The target is SALB1_3432, a UPF0125 protein from an unclassified Salinisphaera, and the sequence used here may be just one domain of it.

Target sequence: MKQVDVVFALPGRCWRESVRIQAHATAAQVANASGLDAVCRAETGQAPSAYGVYGRKIGGEQVIADGQRLELYRPLTADPRERRRRRAGTDGAAPTA

Starting minibinder, 73 residues: SNLSEEEEEDAEDLFEIFMDYLGAMMIQEVKNKSLEESTQYVRNIVKSFLKGEGYSDAVKERVVQRMIARIKA

Folding the sequences together gives this model.
């Protein structure tokens, strides 16, 4: 058995769950046991697009070590160039936070 | 170091995107970490998400610096 934390974020919101699971559990299995992959799907309409440990992307088949923190990443829909184009094209409209 | 005007704009836009995308997670995960550990965590995020996107290392480091200034301020 191992103990793994799982985290998932939206703008201004963060969920954290701790799960106890078999030592061979992969990132995908840990995410499922935490319920946070379901939160991601409920909040964004999609499963997490990627997983990470300490900011490094990992595969869903990678085994998570005891005491690691699994990060669930929602799909990223914004492009830097699209944000810049929006600001340039709407300089008369205040951005909404 | 001296980034071009476009590179400075890229760094600013990427900083805003990352803060919106993962800001809440980063703030929670670094609050009990040293500045050094926090910087490496943020650097891992920036490098992982910008891999293959064509940004220079200088731009990536500028983004890291802006994010650390925000979350450790």
């Amino acid at each position: 058995m191992k103990q793994v934390d799982v985290v998932f974020a939206l703008p201004g919101r963060c969920w954290r769950e701790s799960v106890r699971i078999q030592a061979h559990a992969t990132a995908a299995q840990v995410a499922n046991a935490s319920g946070l992959d379901a939160v991601c799907r409920a909040e964004t309409g999609q499963a997490p697009s990627a997983y990470g440990v300490y900011g490094r992307k990992i595969g869903g088949e990678q085994v998570i070590a005891d005491g690691q923190r699994l990060e669930l990443y929602r799909p990223l829909t914004a492009d830097p160039r699209e944000r810049r184009r929006r600001r340039a094209g709407t300089d008369g409209a205040a951005p909404t936070a | 170091s001296n980034l071009s005007e476009e590179e400075e704009e890229d760094a600013e836009d990427l900083f805003e995107i990352f803060m919106d995308y993962l800001g809440a997670m980063m703030i929670q995960e670094v609050k009990n970490k040293s500045l050094e550990e926090s910087t490496q965590y943020v650097r891992n995020i920036v490098k992982s998400f910008l891999k293959g996107e064509g940004y220079s290392d200088a731009v990536k480091e500028r983004v890291v610096q802006r994010m650390i200034a925000r979350i450790k301020a």

The site spans the target's strands around Val7 and Tyr73, its loops at Tyr54–Lys57 and Arg74–Asp79, and an arginine-rich helix beginning at Pro80. All structures, and all verdicts on whether binding rises, falls or holds, come from computation rather than measurement. Substitutions are always in the binder, and each round is compared with the current lead, the best design so far.

## Round 1

Problem: What does L22H/M25I/E29M/E53D do to the starting design?

Solution: The predicted effect is positive, and this becomes the current lead. In the binder's first helix, His22 stays against target Tyr73, while Ile25 trades target Phe8 and Ala9 for that same ring. Met29 gives up a salt bridge to target Arg69 but lies along both Arg69 and Glu71. Loop position 53 has no lasting contact either way. Nonpolar side chains may suit these strands, but the binder also shifts, and no single substitution can be credited.

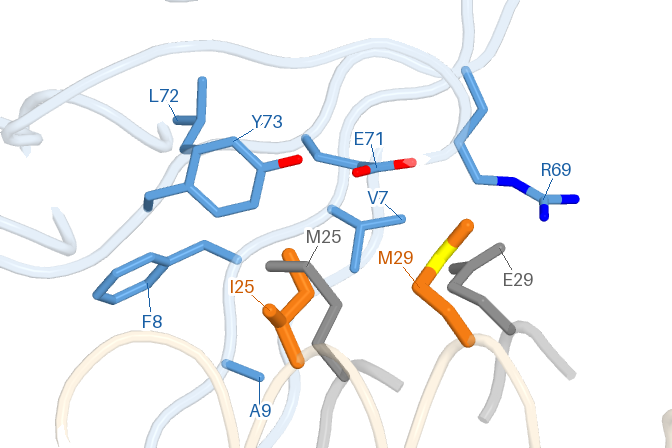
M25I/E29M near target Val7, Arg69, Glu71 and Tyr73, with old side chains gray, new ones orange and target residues blue. Here and below, any dashes link polar atoms that lie close in one sampled model; the text counts only contacts that most of the models share.

## Round 2

Problem: How does Y21D/H22Y/A24V/F49H fare?

Solution: It is computed to be strongly unfavorable. Binder Asp21 hydrogen-bonds to target Thr77, and Tyr22 to the backbone of target Arg74. However, Val24 moves from target Ala9–Pro11 to Gly12 and Cys14, and His49, in the second helix, loses target Ala50. Disturbed packing may outweigh the new bonds.

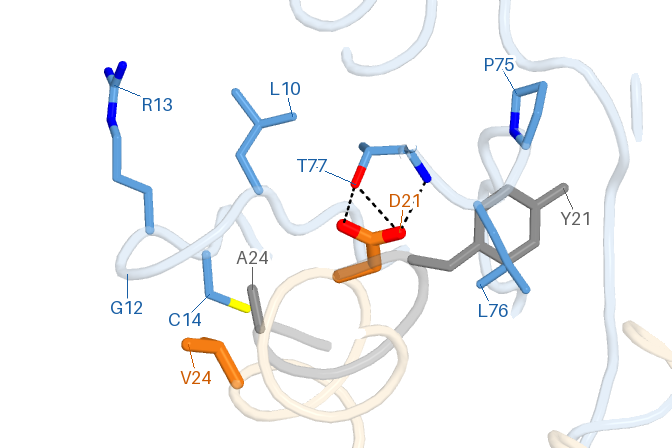
Y21D/A24V beside target Leu10, Cys14, Leu76 and Thr77.

## Round 3

Problem: What follows from Q28E/F49L?

Solution: The predicted effect is negative. Binder Glu28 keeps target Cys14 and adds a salt bridge to Arg16. Where Phe49 touched target Ala50, Lys57 and Tyr73, leucine reaches only Tyr73. Losing the broad aromatic face is a plausible cost, though the pair is not separated.

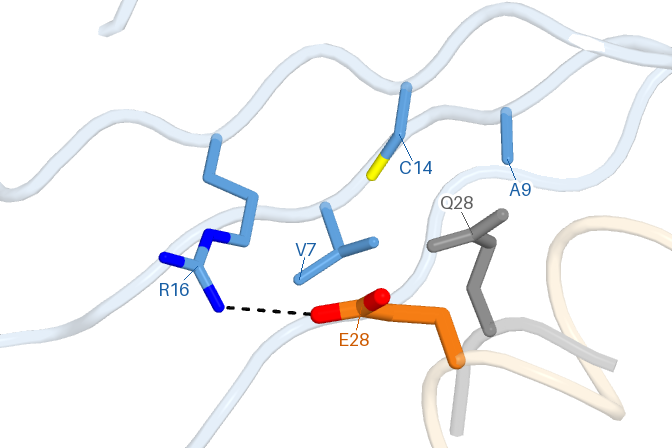
Q28E with target Cys14 and Arg16.

## Round 4

Problem: How does the current lead respond to I25L/Q28I/I45S/S48D?

Solution: The set is computed to be highly unfavorable. All four positions keep most of their target partners, although Asp48 leaves target Arg56 and binder Asn44 loses its bond to the target Tyr54 backbone. These modest differences do not readily explain so large a drop.

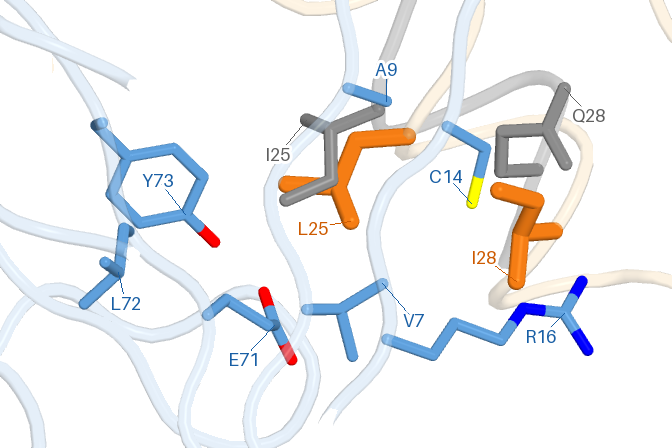
I25L/Q28I among target Val7, Cys14, Glu71 and Tyr73.

## Round 5

Problem: What is the effect of D13Q/E16D/Y21M/S48W?

Solution: Together they are computed to be unfavorable. Binder Trp48 spreads across the target from Ala50 to Lys57 and onto Tyr73, but loses serine's bond to the Lys57 backbone. Neutral Gln13 forfeits the salt bridge to target Arg87, and binder Tyr41 lets go of target Glu71. Met21 lies along target Arg74, Leu76 and Thr77, while position 16 stays uninvolved. Wider contact apparently fails to repay the lost polar links.

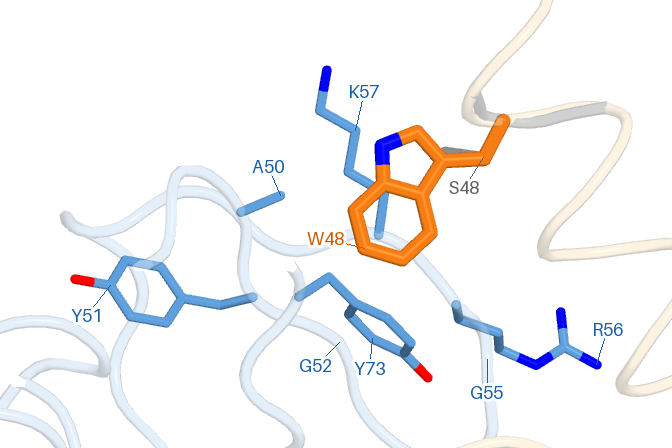
S48W near target Tyr51, Lys57 and Tyr73, with the old binder laid onto the new pose.

## Round 6

Problem: How does I25V/F49L affect the complex?

Solution: The predicted effect is strongly negative, and the binder can no longer be placed reliably. Binder Ile25 and Phe49 both rested on target Tyr73, so shrinking them together may leave that ring poorly covered.

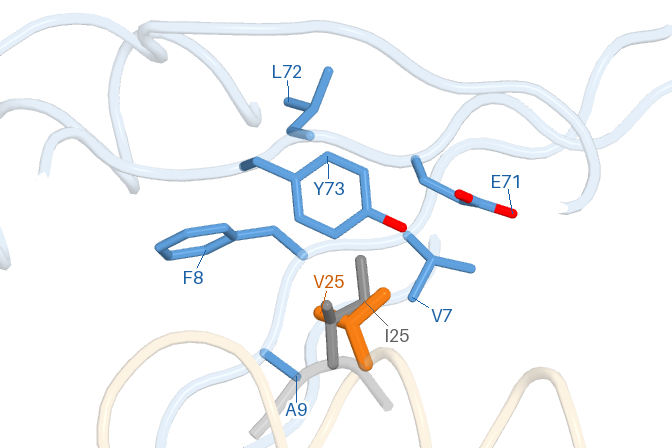
I25V beside target Val7, Glu71 and Tyr73.

## Round 7

Problem: What happens with D13Y/M29H/Y41V/F49W?

Solution: This combination is computed to be very unfavorable, with no trustworthy arrangement of the two chains. It removes the groups that linked binder Asp13 to target Arg87 and binder Tyr41 to target Glu71. It also alters side chains that lay against target Arg69 and Tyr73. Any of these could contribute.

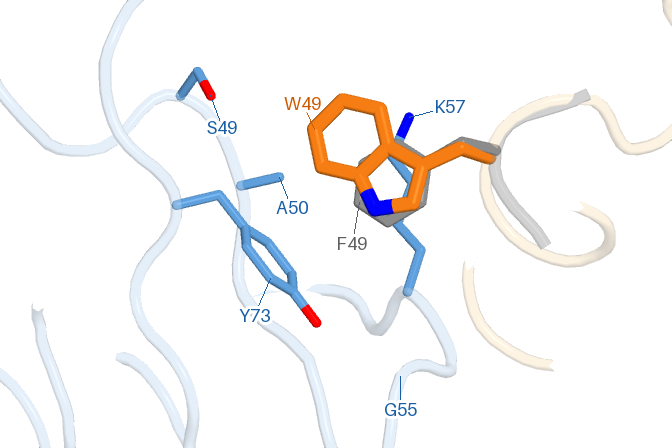
F49W near target Ala50, Lys57 and Tyr73, with the variant laid onto the earlier design's pose.

## Round 8

Problem: What does the pair D20N/N44D do?

Solution: Its predicted effect is sharply negative, and the binding geometry becomes uncertain. Binder Asp20 had a salt bridge to target Arg83, which asparagine cannot form. Binder Asn44 hydrogen-bonded to the target Tyr54 backbone, and aspartate lacks its ability to donate a hydrogen bond. Either loss could matter.

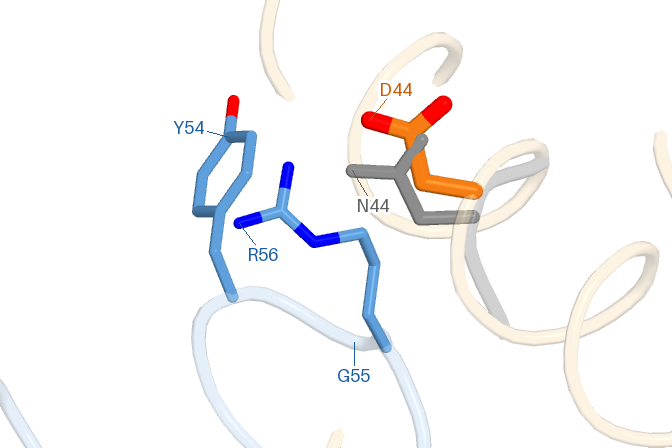
N44D by target Tyr54, Gly55 and Arg56, with the variant laid onto the earlier design's pose.

## Round 9

Problem: How does E12W/S48L compare with the current lead?

Solution: It is computed to be far less favorable, and no dependable model of the complex emerges. Binder Glu12 had no lasting target contact, whereas Ser48 bonded to the target Lys57 backbone. Replacing that small hydroxyl side chain with leucine is one possible cause, but the added tryptophan cannot be excluded.

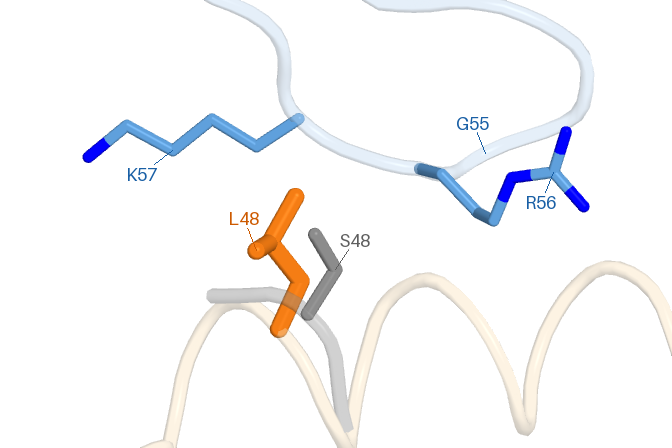
S48L by target Gly55, Arg56 and Lys57, with the variant laid onto the earlier design's pose.

## Round 10

Problem: What does Y21S do on its own?

Solution: It is computed to be favorable and is carried forward. Binder Tyr21 lay across target Arg74–Leu76. Serine keeps Leu76 and hydrogen-bonds to both the backbone and side chain of Thr77, while binder Ile17 and Phe18 also settle against target Leu76. A very small polar residue seems to fit this loop well. Asp21 made similar bonds in round 2, so they do not guarantee a gain.

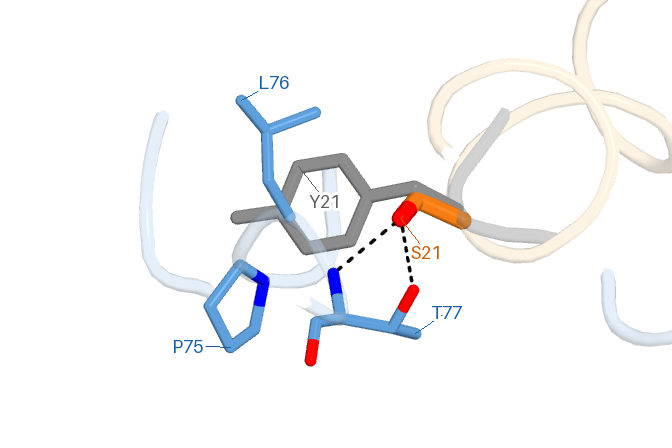
Y21S at target Pro75, Leu76 and Thr77, with the old binder laid onto the new pose.

## Round 11

Problem: What comes of I45W/Y55F?

Solution: The predicted effect is positive, giving a new current lead. Binder Trp45 keeps isoleucine's contacts with target Gly55 and Tyr73, replacing a backbone bond to Gly55 with a hydrogen bond to Tyr73. In the binder's loop, Phe55 loses tyrosine's bond to the target Pro80 backbone but touches Arg81 as well as Pro80 and Arg84. Binder Met26 also reaches target Tyr73. Fuller packing may explain the gain, though neither substitution is tested alone.

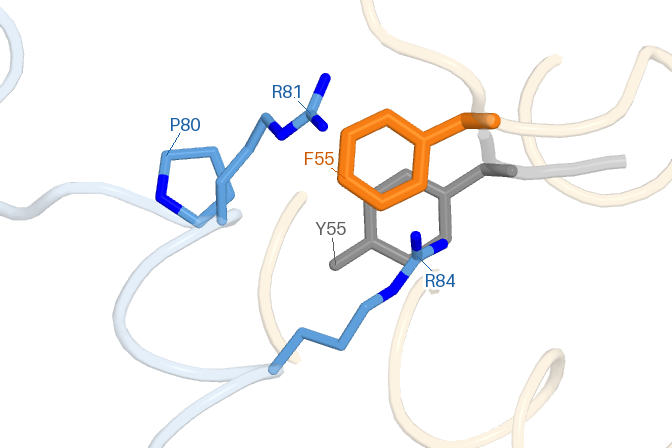
Y55F against target Pro80, Arg81 and Arg84.

## Round 12

Problem: What is the result of S21Y in this background?

Solution: The reversal is computed to be strongly unfavorable. Binder Tyr21 touches more of the target loop and still bonds to the Thr77 side chain. Yet the bond to the Thr77 backbone disappears, and binder Phe18 leaves target Leu76. As in round 10, the ring appears too bulky for the best fit.

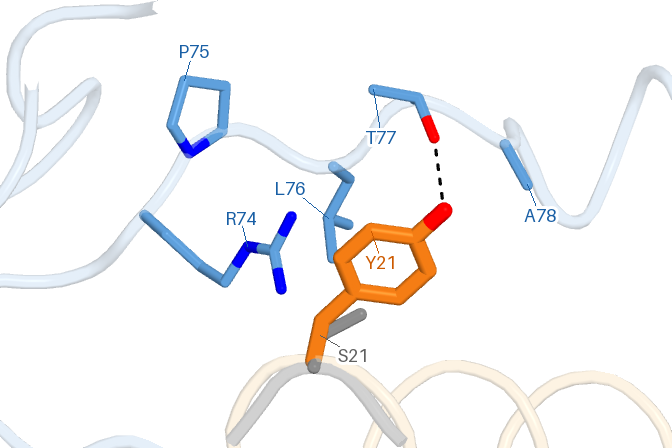
S21Y beside target Arg74, Leu76 and Thr77.

## Round 13

Problem: How does Q28K/Y41R fare?

Solution: A large negative effect is predicted. Binder Gln28 hydrogen-bonded to target Arg16, whereas lysine puts a like charge beside it. Binder Arg41 retains only target Tyr54, losing tyrosine's bonds to Glu71 and the Gly55 backbone. Repulsion and lost bonds may both contribute.

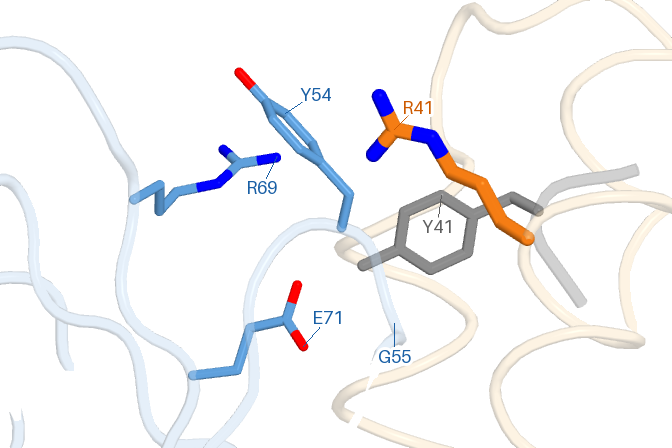
Y41R near target Tyr54, Gly55 and Glu71.

## Round 14

Problem: What does D13Y do alone?

Solution: It is computed to be unfavorable. Binder Asp13 formed salt bridges with target Arg83 and Arg87. Tyrosine instead rests on target Pro80 and Arg83 and bonds to the Asp79 backbone. This arginine-rich helix seems to prefer a negative charge, consistent with the losses in rounds 5 and 7.

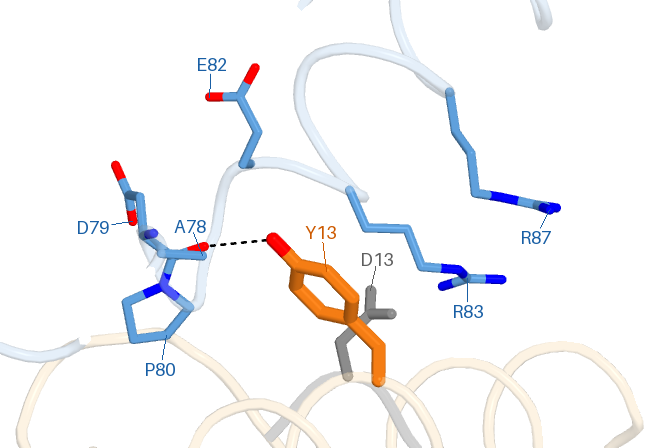
D13Y among target Asp79, Pro80, Arg83 and Arg87.

## Round 15

Problem: What is the effect of D20N/Q28E?

Solution: The predicted effect is neutral, so the current lead stays. Binder Asn20 preserves aspartate's hydrogen bond to target Thr77, and Glu28 turns the hydrogen bond with target Arg16 into a salt bridge. This points toward F49L in round 3 and N44D in round 8 as the costly substitutions, although the background has changed and opposing effects could cancel here.

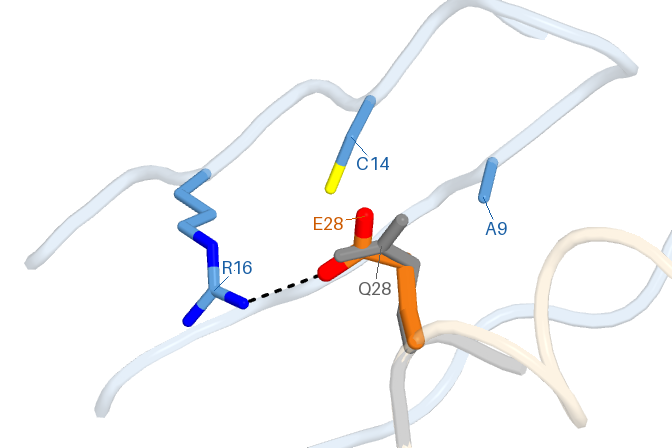
Q28E with target Ala9, Cys14 and Arg16.

## Round 16

Problem: How does E6L affect the current lead?

Solution: Predicted binding is essentially unchanged, and the substitution is not kept. Early in the binder's first helix, Glu6 only grazed target Arg84 and Arg87, and leucine just brushes Arg87 and Asp91. The position is probably too peripheral for its charge to matter much.

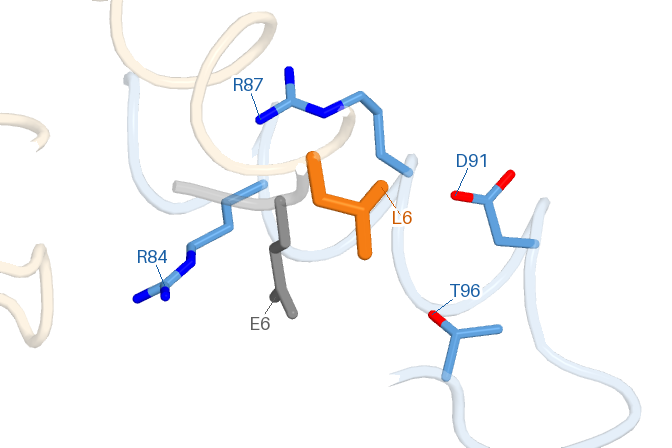
E6L near target Arg84, Arg87 and Asp91.

## Round 17

Problem: What follows from S21N/D53Y?

Solution: The pair is computed to be highly unfavorable. Binder Asn21 keeps serine's hydrogen bonds to target Thr77. Binder Tyr53 engages target Arg81, which aspartate scarcely reached, while binder Phe55 loses it. Extra bulk at 21 or a rearranged binder loop could be responsible, but the contacts do not settle the matter.

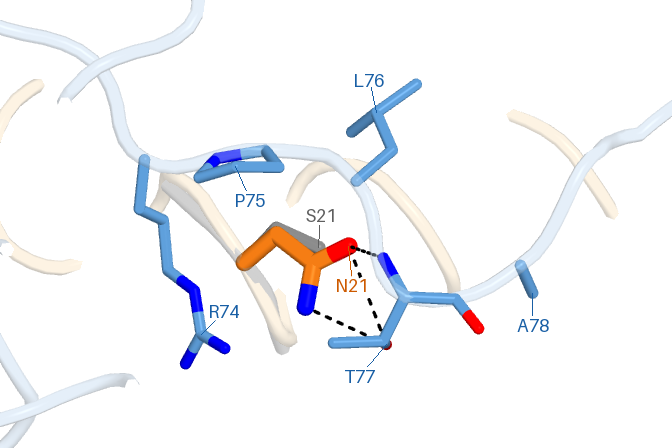
S21N beside target Leu76 and Thr77.

## What the target wants

The best design is the round 11 lead, carrying Y21S/L22H/M25I/E29M/I45W/E53D/Y55F. It is computed to be far more favorable than the start, with a confidently modelled interface.

Final sequence: SNLSEEEEEDAEDLFEIFMDSHGAIMIQMVKNKSLEESTQYVRNWVKSFLKGDGFSDAVKERVVQRMIARIKA

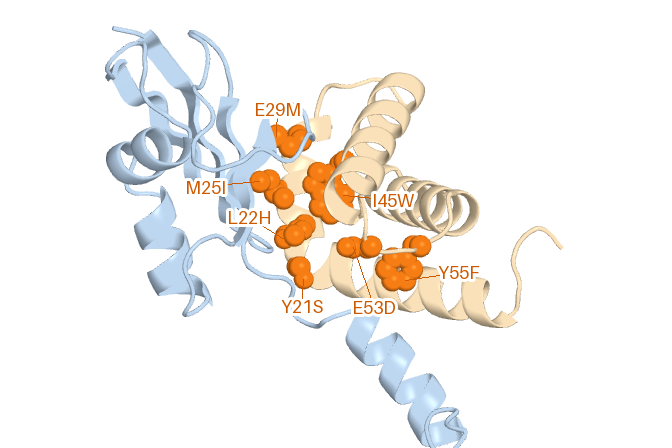
The final complex, with the target pale blue, the binder pale orange and side chains that differ from the start as orange spheres.

The predictions most clearly favor a small hydroxyl side chain at binder position 21, facing target Leu76 and Thr77, and an acid at 13, facing target Arg83 and Arg87. Binder Glu9 and Asp10 add salt bridges to the same helix, while Leu14, Ile17, Phe18 and Phe55 supply nonpolar cover between target Leu76 and Arg84.

Evidence from grouped substitutions is less certain. It favors surrounding target Tyr73 with binder His22, Ile25, Trp45 and Phe49, and placing small Ala24 and flexible Met29 against the strands. It also supports binder Tyr41 for bonding to target Glu71 and Ser48 for the target Lys57 backbone. Binder position 28 appears to accept glutamine or glutamate, 20 aspartate or asparagine, and 6 glutamate or leucine.

The predictions argue against tyrosine at 21 and against removing the charge at 13. More tentatively, they discourage shrinking the side chains around target Tyr73, enlarging Ser48, putting an acid at 44, or setting a positive charge beside target Arg16.